# Walking through substitutions in a minibinder against a 4Fe-4S dicluster protein

The target is a bacterial 4Fe-4S dicluster domain-containing protein, or possibly one domain of it.

Target sequence: MRKTSGKGKRGNTTISIIVNYCKGCELCVAFCPEHILEMDKEIVKVIDISKCTKCNMCEYLCPDFSISVE

Starting minibinder, 77 residues: SVKKLQEEAIKNIEKAKDLVDEAAKEGKGELVKKLGKETLDKIIDEMFDHVNENPDDEELLEKALKKAKKMIKALQS

Folding the sequences together gives this model.
Amino acid sequence: MRKTSGKGKRGNTTISIIVNYCKGCELCVAFCPEHILEMDKEIVKVIDISKCTKCNMCEYLCPDFSISVE
Amino acid sequence: SVKKLQEEAIKNIEKAKDLVDEAAKEGKGELVKKLGKETLDKIIDEMFDHVNENPDDEELLEKALKKAKKMIKALQS
């Protein structure tokens, strides 16, 4: 599991990625409005938590329940 | 129990589906505007499929339940 925590634009934010669930579809990367996600060897990772607005789009779009936002 | 967790996840996914249908009729709501009814229907169908196909996967069922509750809250606000 990858967990990234920090102060985002709307408060303390944690993005969790269950690595084993991620199938590399890139939907979360494509639709993140702040562009804070990228692919690392077919698994998504967080580039910059400080820009996260907690919009939850990545979580809604992930078909495999891999990425979540708190 | 895991069976009760699955039942709760299904109940919340069904509620999210009803709320998507209602919000889509009005053409309102940020979630419906951003993703559209068709995309939300696909997401909901995939949530049902995973929950039904993985009845013993407690971690997956908890994630599905949590996601469904987030969608309900977003659709109600």

The site has two neighboring parts. Target helices present the largely hydrophobic M57, Y60 and L61 beside the acidic E59, while a target loop presents P63, the ring of F65 and backbone groups available for hydrogen bonds.

Binder residues L31, K34, L35, I43 and M71 cover the helical part. Binder M47, H50, L60, K63, A64 and K67 gather around target F65, and binder K70 forms a salt bridge with target E59. Watch the chains, because each has an E59.

Every structure here, and every gain, loss or tie in binding, is computed rather than measured. Each mutant is made from the best binder so far, the incumbent, and compared with it.

## H50→Y and K70→Q

With H50→Y and K70→Q on the binder, predicted affinity falls far below that of the starting design, which remains the incumbent.

H50, on helix 3, hydrogen-bonds to the backbone of target P63 and rests against target F65. K70, on helix 4, adds a hydrogen bond with the backbone of target V69 to its salt bridge. Tyrosine needs more room than histidine, and glutamine gives up the charge. Either could be costly, but the mutant has no reliable bound structure to inspect.

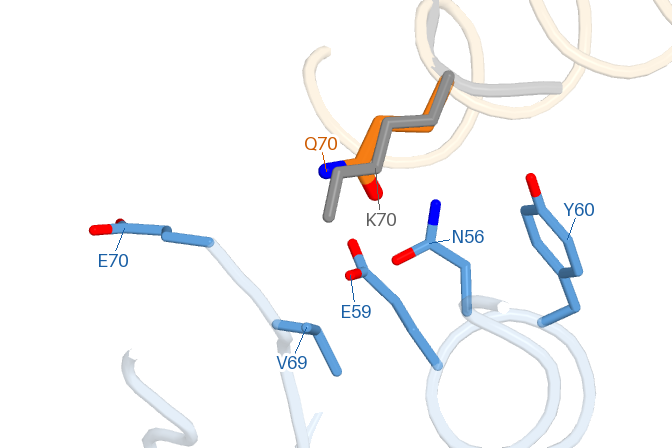
K70→Q, with the mutant overlaid on the incumbent's pose, showing the old side chain in gray, the new one in orange and target N56, E59, Y60, V69 and E70 in blue. In every panel, a dashed line is a polar contact in that particular model; the text follows the consensus of the predictions, so the two can differ.

## I72→M

The I72→M mutant brings no real gain or loss in predicted binding and is not kept. Position 72 lies on helix 4, and neither side chain makes lasting contact with the target. A tie is plausible when one hydrophobic residue replaces another outside the interface.

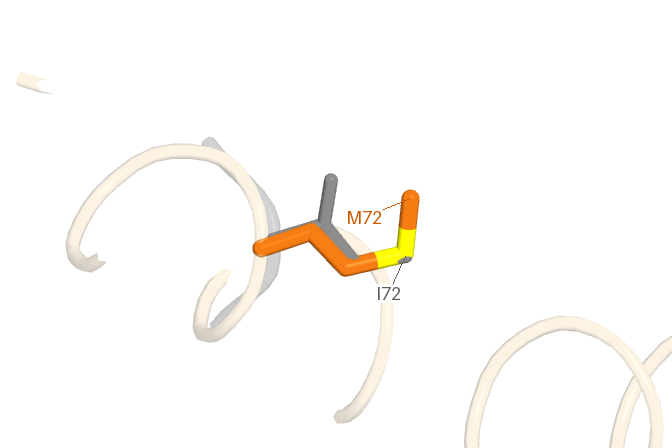
I72→M, with no target residue near enough to draw.

## H50→I and D57→R

Relative to the incumbent, H50→I with D57→R makes the predicted interaction much weaker, so both are discarded.

Isoleucine's side chain cannot hydrogen-bond to the backbone of target P63. D57, in a binder loop, only grazes target Y21, although arginine there reverses the charge. Position 50 is the likelier culprit, but this is uncertain with two substitutions and no dependable model of the complex.

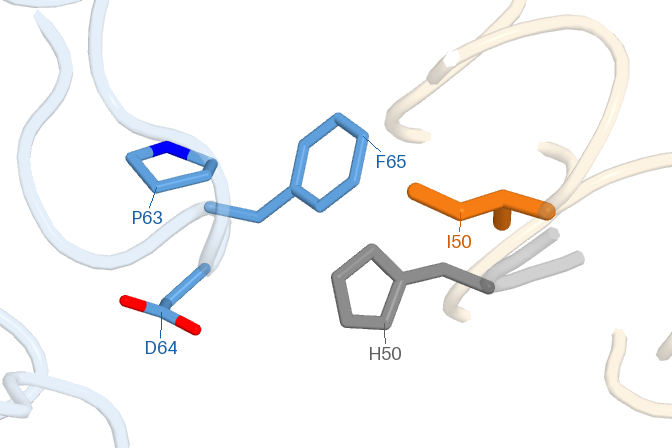
H50→I beside target P63, D64 and F65.

## E46→D, K63→Q and K67→G

With E46→D, K63→Q and K67→G, computed affinity roughly matches that of the incumbent, which stays.

K67, on helix 4, hydrogen-bonds to the backbone of target E59, Y60 and C62, whereas glycine holds no lasting contact. Binder Q63 keeps target I18 but loses F65. Meanwhile, binder D46 and M47 settle against target P63, and binder I43 reaches target L27. These gains may offset the losses, or K67 may contribute less than its contacts suggest.

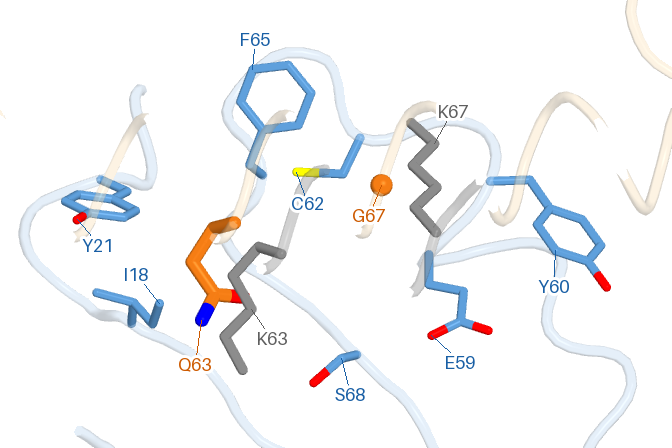
K67→G and K63→Q among target I18, Y21, E59, Y60, C62, F65 and S68.

## L31→E, L60→G and A64→L

The mutant combining L31→E, L60→G and A64→L is dropped, since it is predicted to bind far worse.

In the incumbent, L31 on helix 2 lies against target Y60, while L60 and A64 on helix 4 meet target F65. The mutant cannot be placed reliably, so we have only chemistry to go on. Glutamate brings charge to a hydrophobic contact, glycine removes packing and tends to destabilize helices, and leucine may overfill alanine's space.

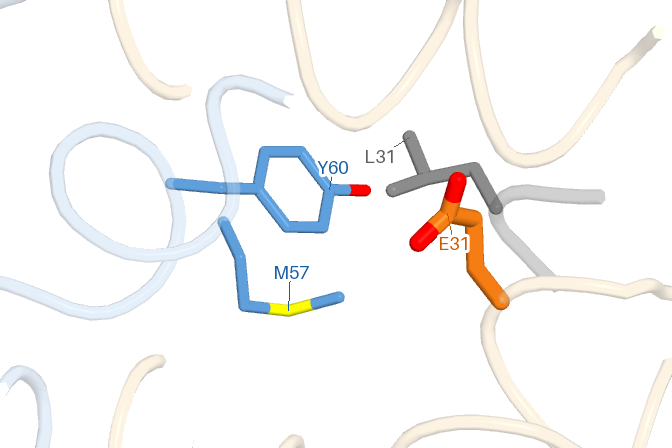
L31→E near target M57 and Y60.

## L31→Y and A64→I

Together, L31→Y and A64→I make the modelled interaction far weaker than the incumbent's, and neither is retained.

Both enlarge a side chain that already touches a target ring, Y60 and F65 respectively. No convincing complex emerges. Crowding is a reasonable guess, though we cannot assign it to either position.

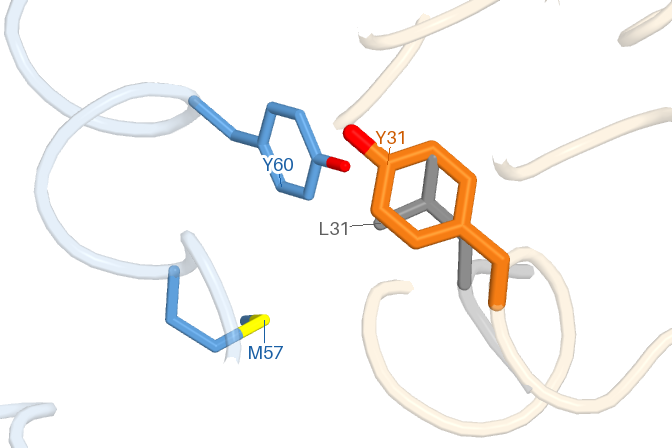
L31→Y near target M57 and Y60, with the mutant overlaid on the incumbent's pose.

## E46→S, H50→I and K63→N

With E46→S, H50→I and K63→N, predicted affinity decreases and the incumbent stands.

Isoleucine again removes the polar side chain facing target P63, a residue that binder E46 only brushes. Asparagine may also be too short to reach target I18 and F65 as K63 does. The mutant's placement is uncertain, so these explanations are tentative.

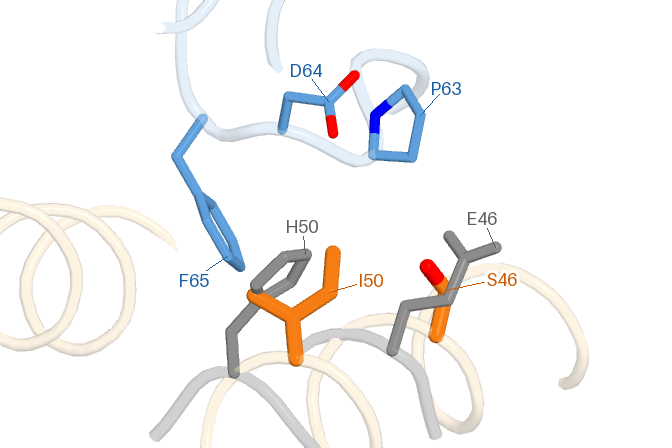
H50→I and E46→S alongside target P63, D64 and F65.

## E59→Q and M71→L

The E59→Q and M71→L mutant is a predicted tie, so the incumbent is unchanged.

Both positions lie on helix 4. Binder E59 has only glancing contact with target I18 and Y21, whereas glutamine packs against the first and hydrogen-bonds to the second. Binder L71 meets target Y60 just as methionine does. Notice that added contacts need not improve the prediction.

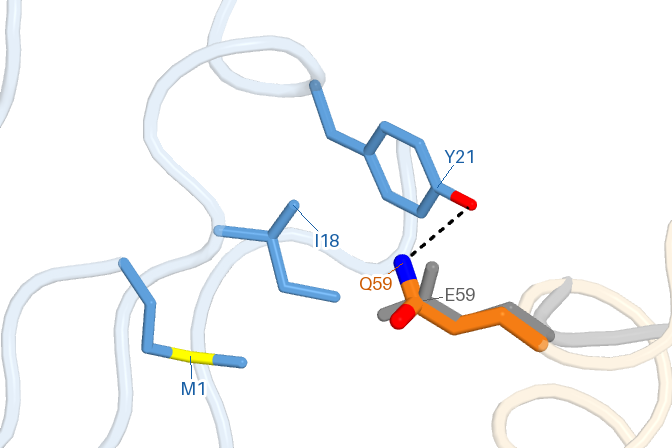
Binder E59→Q near target M1, I18 and Y21.

## H50→T

Relative to the incumbent, H50→T makes the predicted interaction stronger, and this mutant takes its place.

Threonine preserves both the hydrogen bond to the backbone of target P63 and the contact with target F65. Binder E46 now packs against target P63, binder V51 meets target F65, and binder D57 hydrogen-bonds to target Y21, although binder K63 leaves F65. As the sole substitution, threonine earns the credit. It probably does histidine's job in less space, letting its neighbors approach.

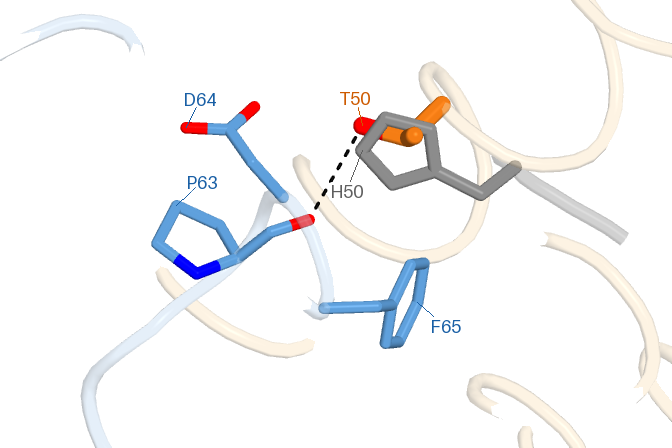
H50→T beside target P63, D64 and F65.

## T50→W

With T50→W, predicted affinity drops steeply relative to the new incumbent, so threonine stays.

The mutant yields no trustworthy binding mode. Tryptophan can donate a hydrogen bond, but its double ring probably cannot fit against target P63 and F65. A need for both modest size and hydrogen bonding would explain the whole series: histidine and threonine qualify, tyrosine and tryptophan are bulky, and isoleucine is nonpolar.

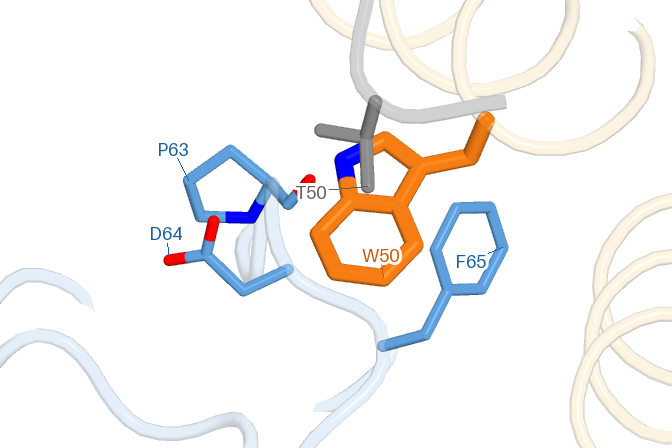
T50→W beside target P63, D64 and F65.

## M47→Q and K63→I

The M47→Q and K63→I mutant is a keeper, predicted to bind far better, and becomes the incumbent.

M47, on helix 3, simply rests against target F65. Glutamine keeps that contact, adds packing with target P63 and hydrogen-bonds to the backbone of target C62. Its amide suits a loop with accessible backbone. Binder I63 only skims the target, where lysine packs against I18.

Elsewhere, binder I43 gains target L27, binder K67 trades a backbone hydrogen bond with target E59 for a salt bridge, and binder D57 loses its bond to target Y21. Q47 looks like the main contributor, but neither substitution is tested alone.

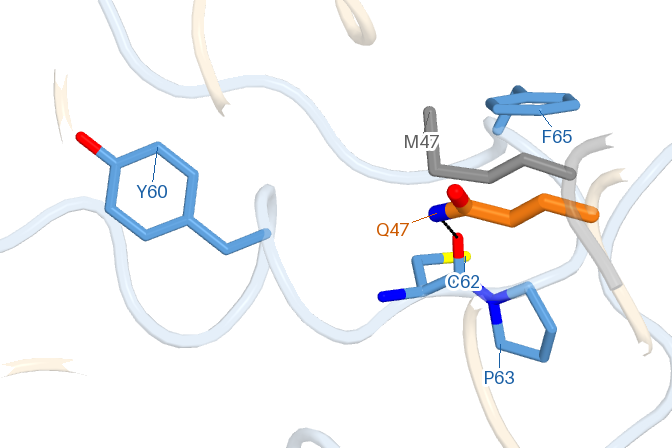
M47→Q among target Y60, C62, P63 and F65.

## I13→R, E59→M and A64→E

Compared with the incumbent, I13→R, E59→M and A64→E weaken the computed interaction and are left behind.

Binder positions 13, on helix 1, and 59 remain at the fringe of the interface. E64 still contacts target F65, but it brings a negative charge near a hydrophobic ring, which may be unfavorable. The contacts alone do not explain the decline, since some are gained even as the backbone of binder L60 loses a hydrogen bond to target Y21.

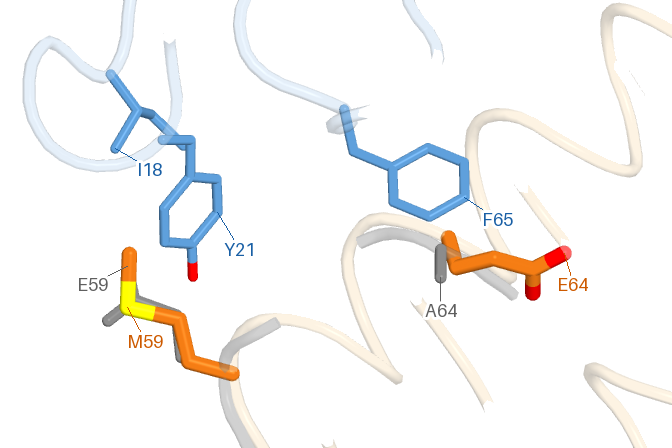
Binder A64→E and E59→M near target I18, Y21 and F65.

## L35→D and E59→Q

With L35→D and E59→Q, expected affinity is far below the incumbent's, and the mutant is rejected.

L35, on helix 2, nestles against target F31, M57 and L61. Aspartate, short and charged, holds none of these contacts, and binder K34 also loses target M57. Binder Q59 stays peripheral. Because E59→Q appears in an earlier tie, the lost hydrophobic packing is the more probable cause.

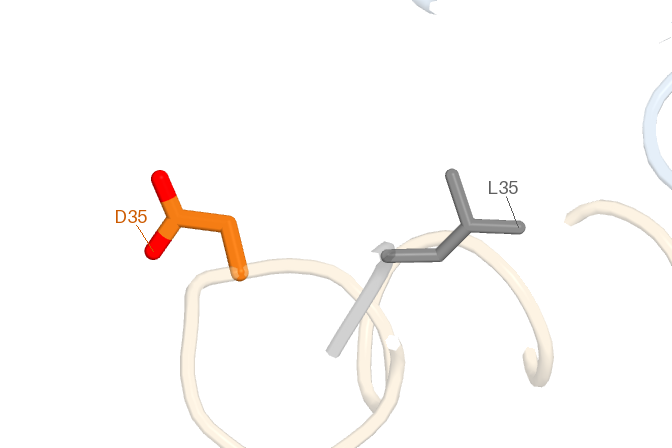
L35→D, with the old binder overlaid on the new pose and no target residue near enough to draw.

## K34→L, D57→H and K70→Y

The mutant carrying K34→L, D57→H and K70→Y is one to drop, with much poorer predicted binding.

In the incumbent, K34 leans on target M57, D57 brushes target Y21, and K70 engages target E59 and the backbone of V69. Tyrosine cannot replace that salt bridge. This echoes the K70→Q mutant, but both carry other substitutions and neither gives a reliable complex, so the case for lysine is only suggestive.

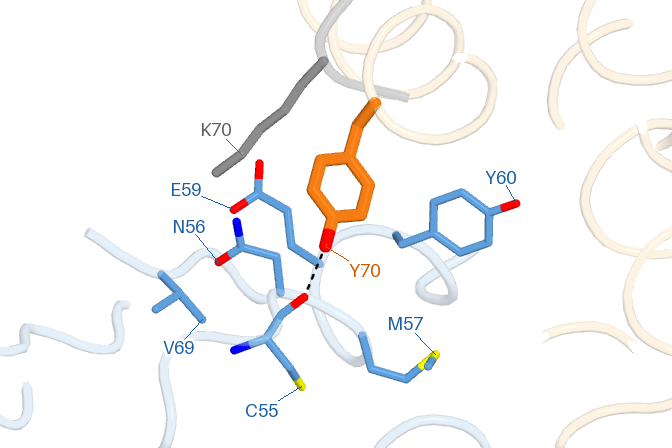
K70→Y among target C55, N56, M57, E59, Y60 and V69.

## E46→A, E62→K and K67→A

Relative to the incumbent, E46→A, E62→K and K67→A make the predicted interaction much stronger, and all three are carried forward.

Binder A67 still touches target E59 and F65, but gives up lysine's salt bridge and its hydrogen bonds to target I67 and S68. Binder A46 has less contact with target P63 than glutamate does, and position 62, on helix 4, stays off the interface. In exchange, binder Q47 bonds to the backbone of target Y60, T50 meets target D64, and D57 regains its bond to target Y21.

Shorter side chains may let the helices seat better, and replacing two glutamates may suit a site bearing acidic residues. The individual contributions cannot be separated.

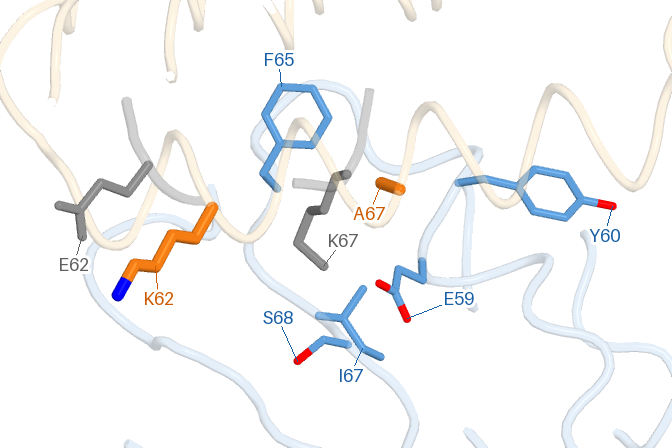
K67→A and E62→K, with target E59, Y60, F65, I67 and S68.

## L31→W, L60→W and A67→L

With L31→W, L60→W and A67→L, modelled affinity decreases sharply and the incumbent holds.

All three enlarge residues already in contact: binder L31 with target Y60, L60 with target Y21, and A67 with target E59 and F65. The extra bulk may keep the surfaces apart, although there is no dependable structure in which to locate a clash.

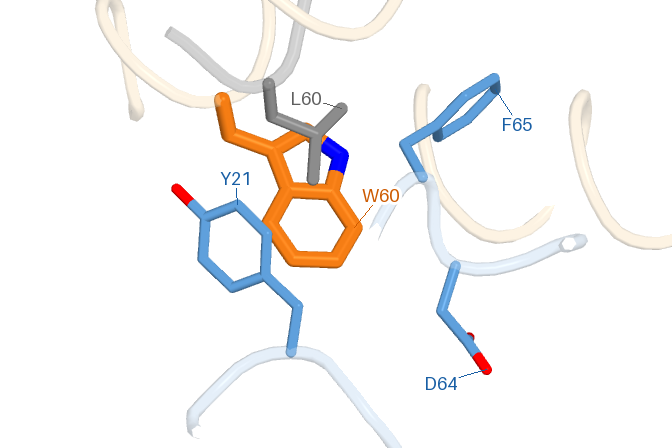
L60→W near target Y21, D64 and F65.

## The final design

The best design overall carries E46→A, M47→Q, H50→T, E62→K, K63→I and K67→A. It is predicted to bind far better than the starting design, and its interface is modelled with confidence.

Final sequence: SVKKLQEEAIKNIEKAKDLVDEAAKEGKGELVKKLGKETLDKIIDAQFDTVNENPDDEELLKIALKAAKKMIKALQS

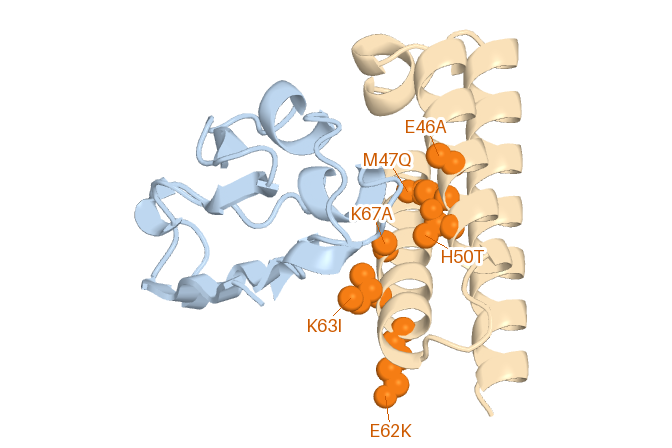
The whole final complex, with the target in pale blue, the binder in pale orange and side chains that differ from the start as orange spheres.

## What this target wants from a binder

Along the target backbone from Y60 to P63, the predictions favor neutral hydrogen-bonding side chains: a compact threonine at binder position 50 and, less directly established, glutamine at 47. Around target F65 they favor nonpolar packing from binder V51, I63, A64 and A67, with the last two kept small.

On the target's helices, the favored design keeps hydrophobic residues, with binder L35 against target F31 and L61, I43 against target L27 and L61, and L31, M71 and A74 against target Y60. Binder K70 supplies a positive partner for target E59, while binder D57 and L60 hold target Y21.

The predictions argue against bulky or purely nonpolar residues at binder position 50, negative charge at 31, 35 or 64, larger hydrophobic residues at 31, 60, 64 or 67, and loss of lysine at 70. Most of these warnings come from combined substitutions, so the evidence is firmest at position 50.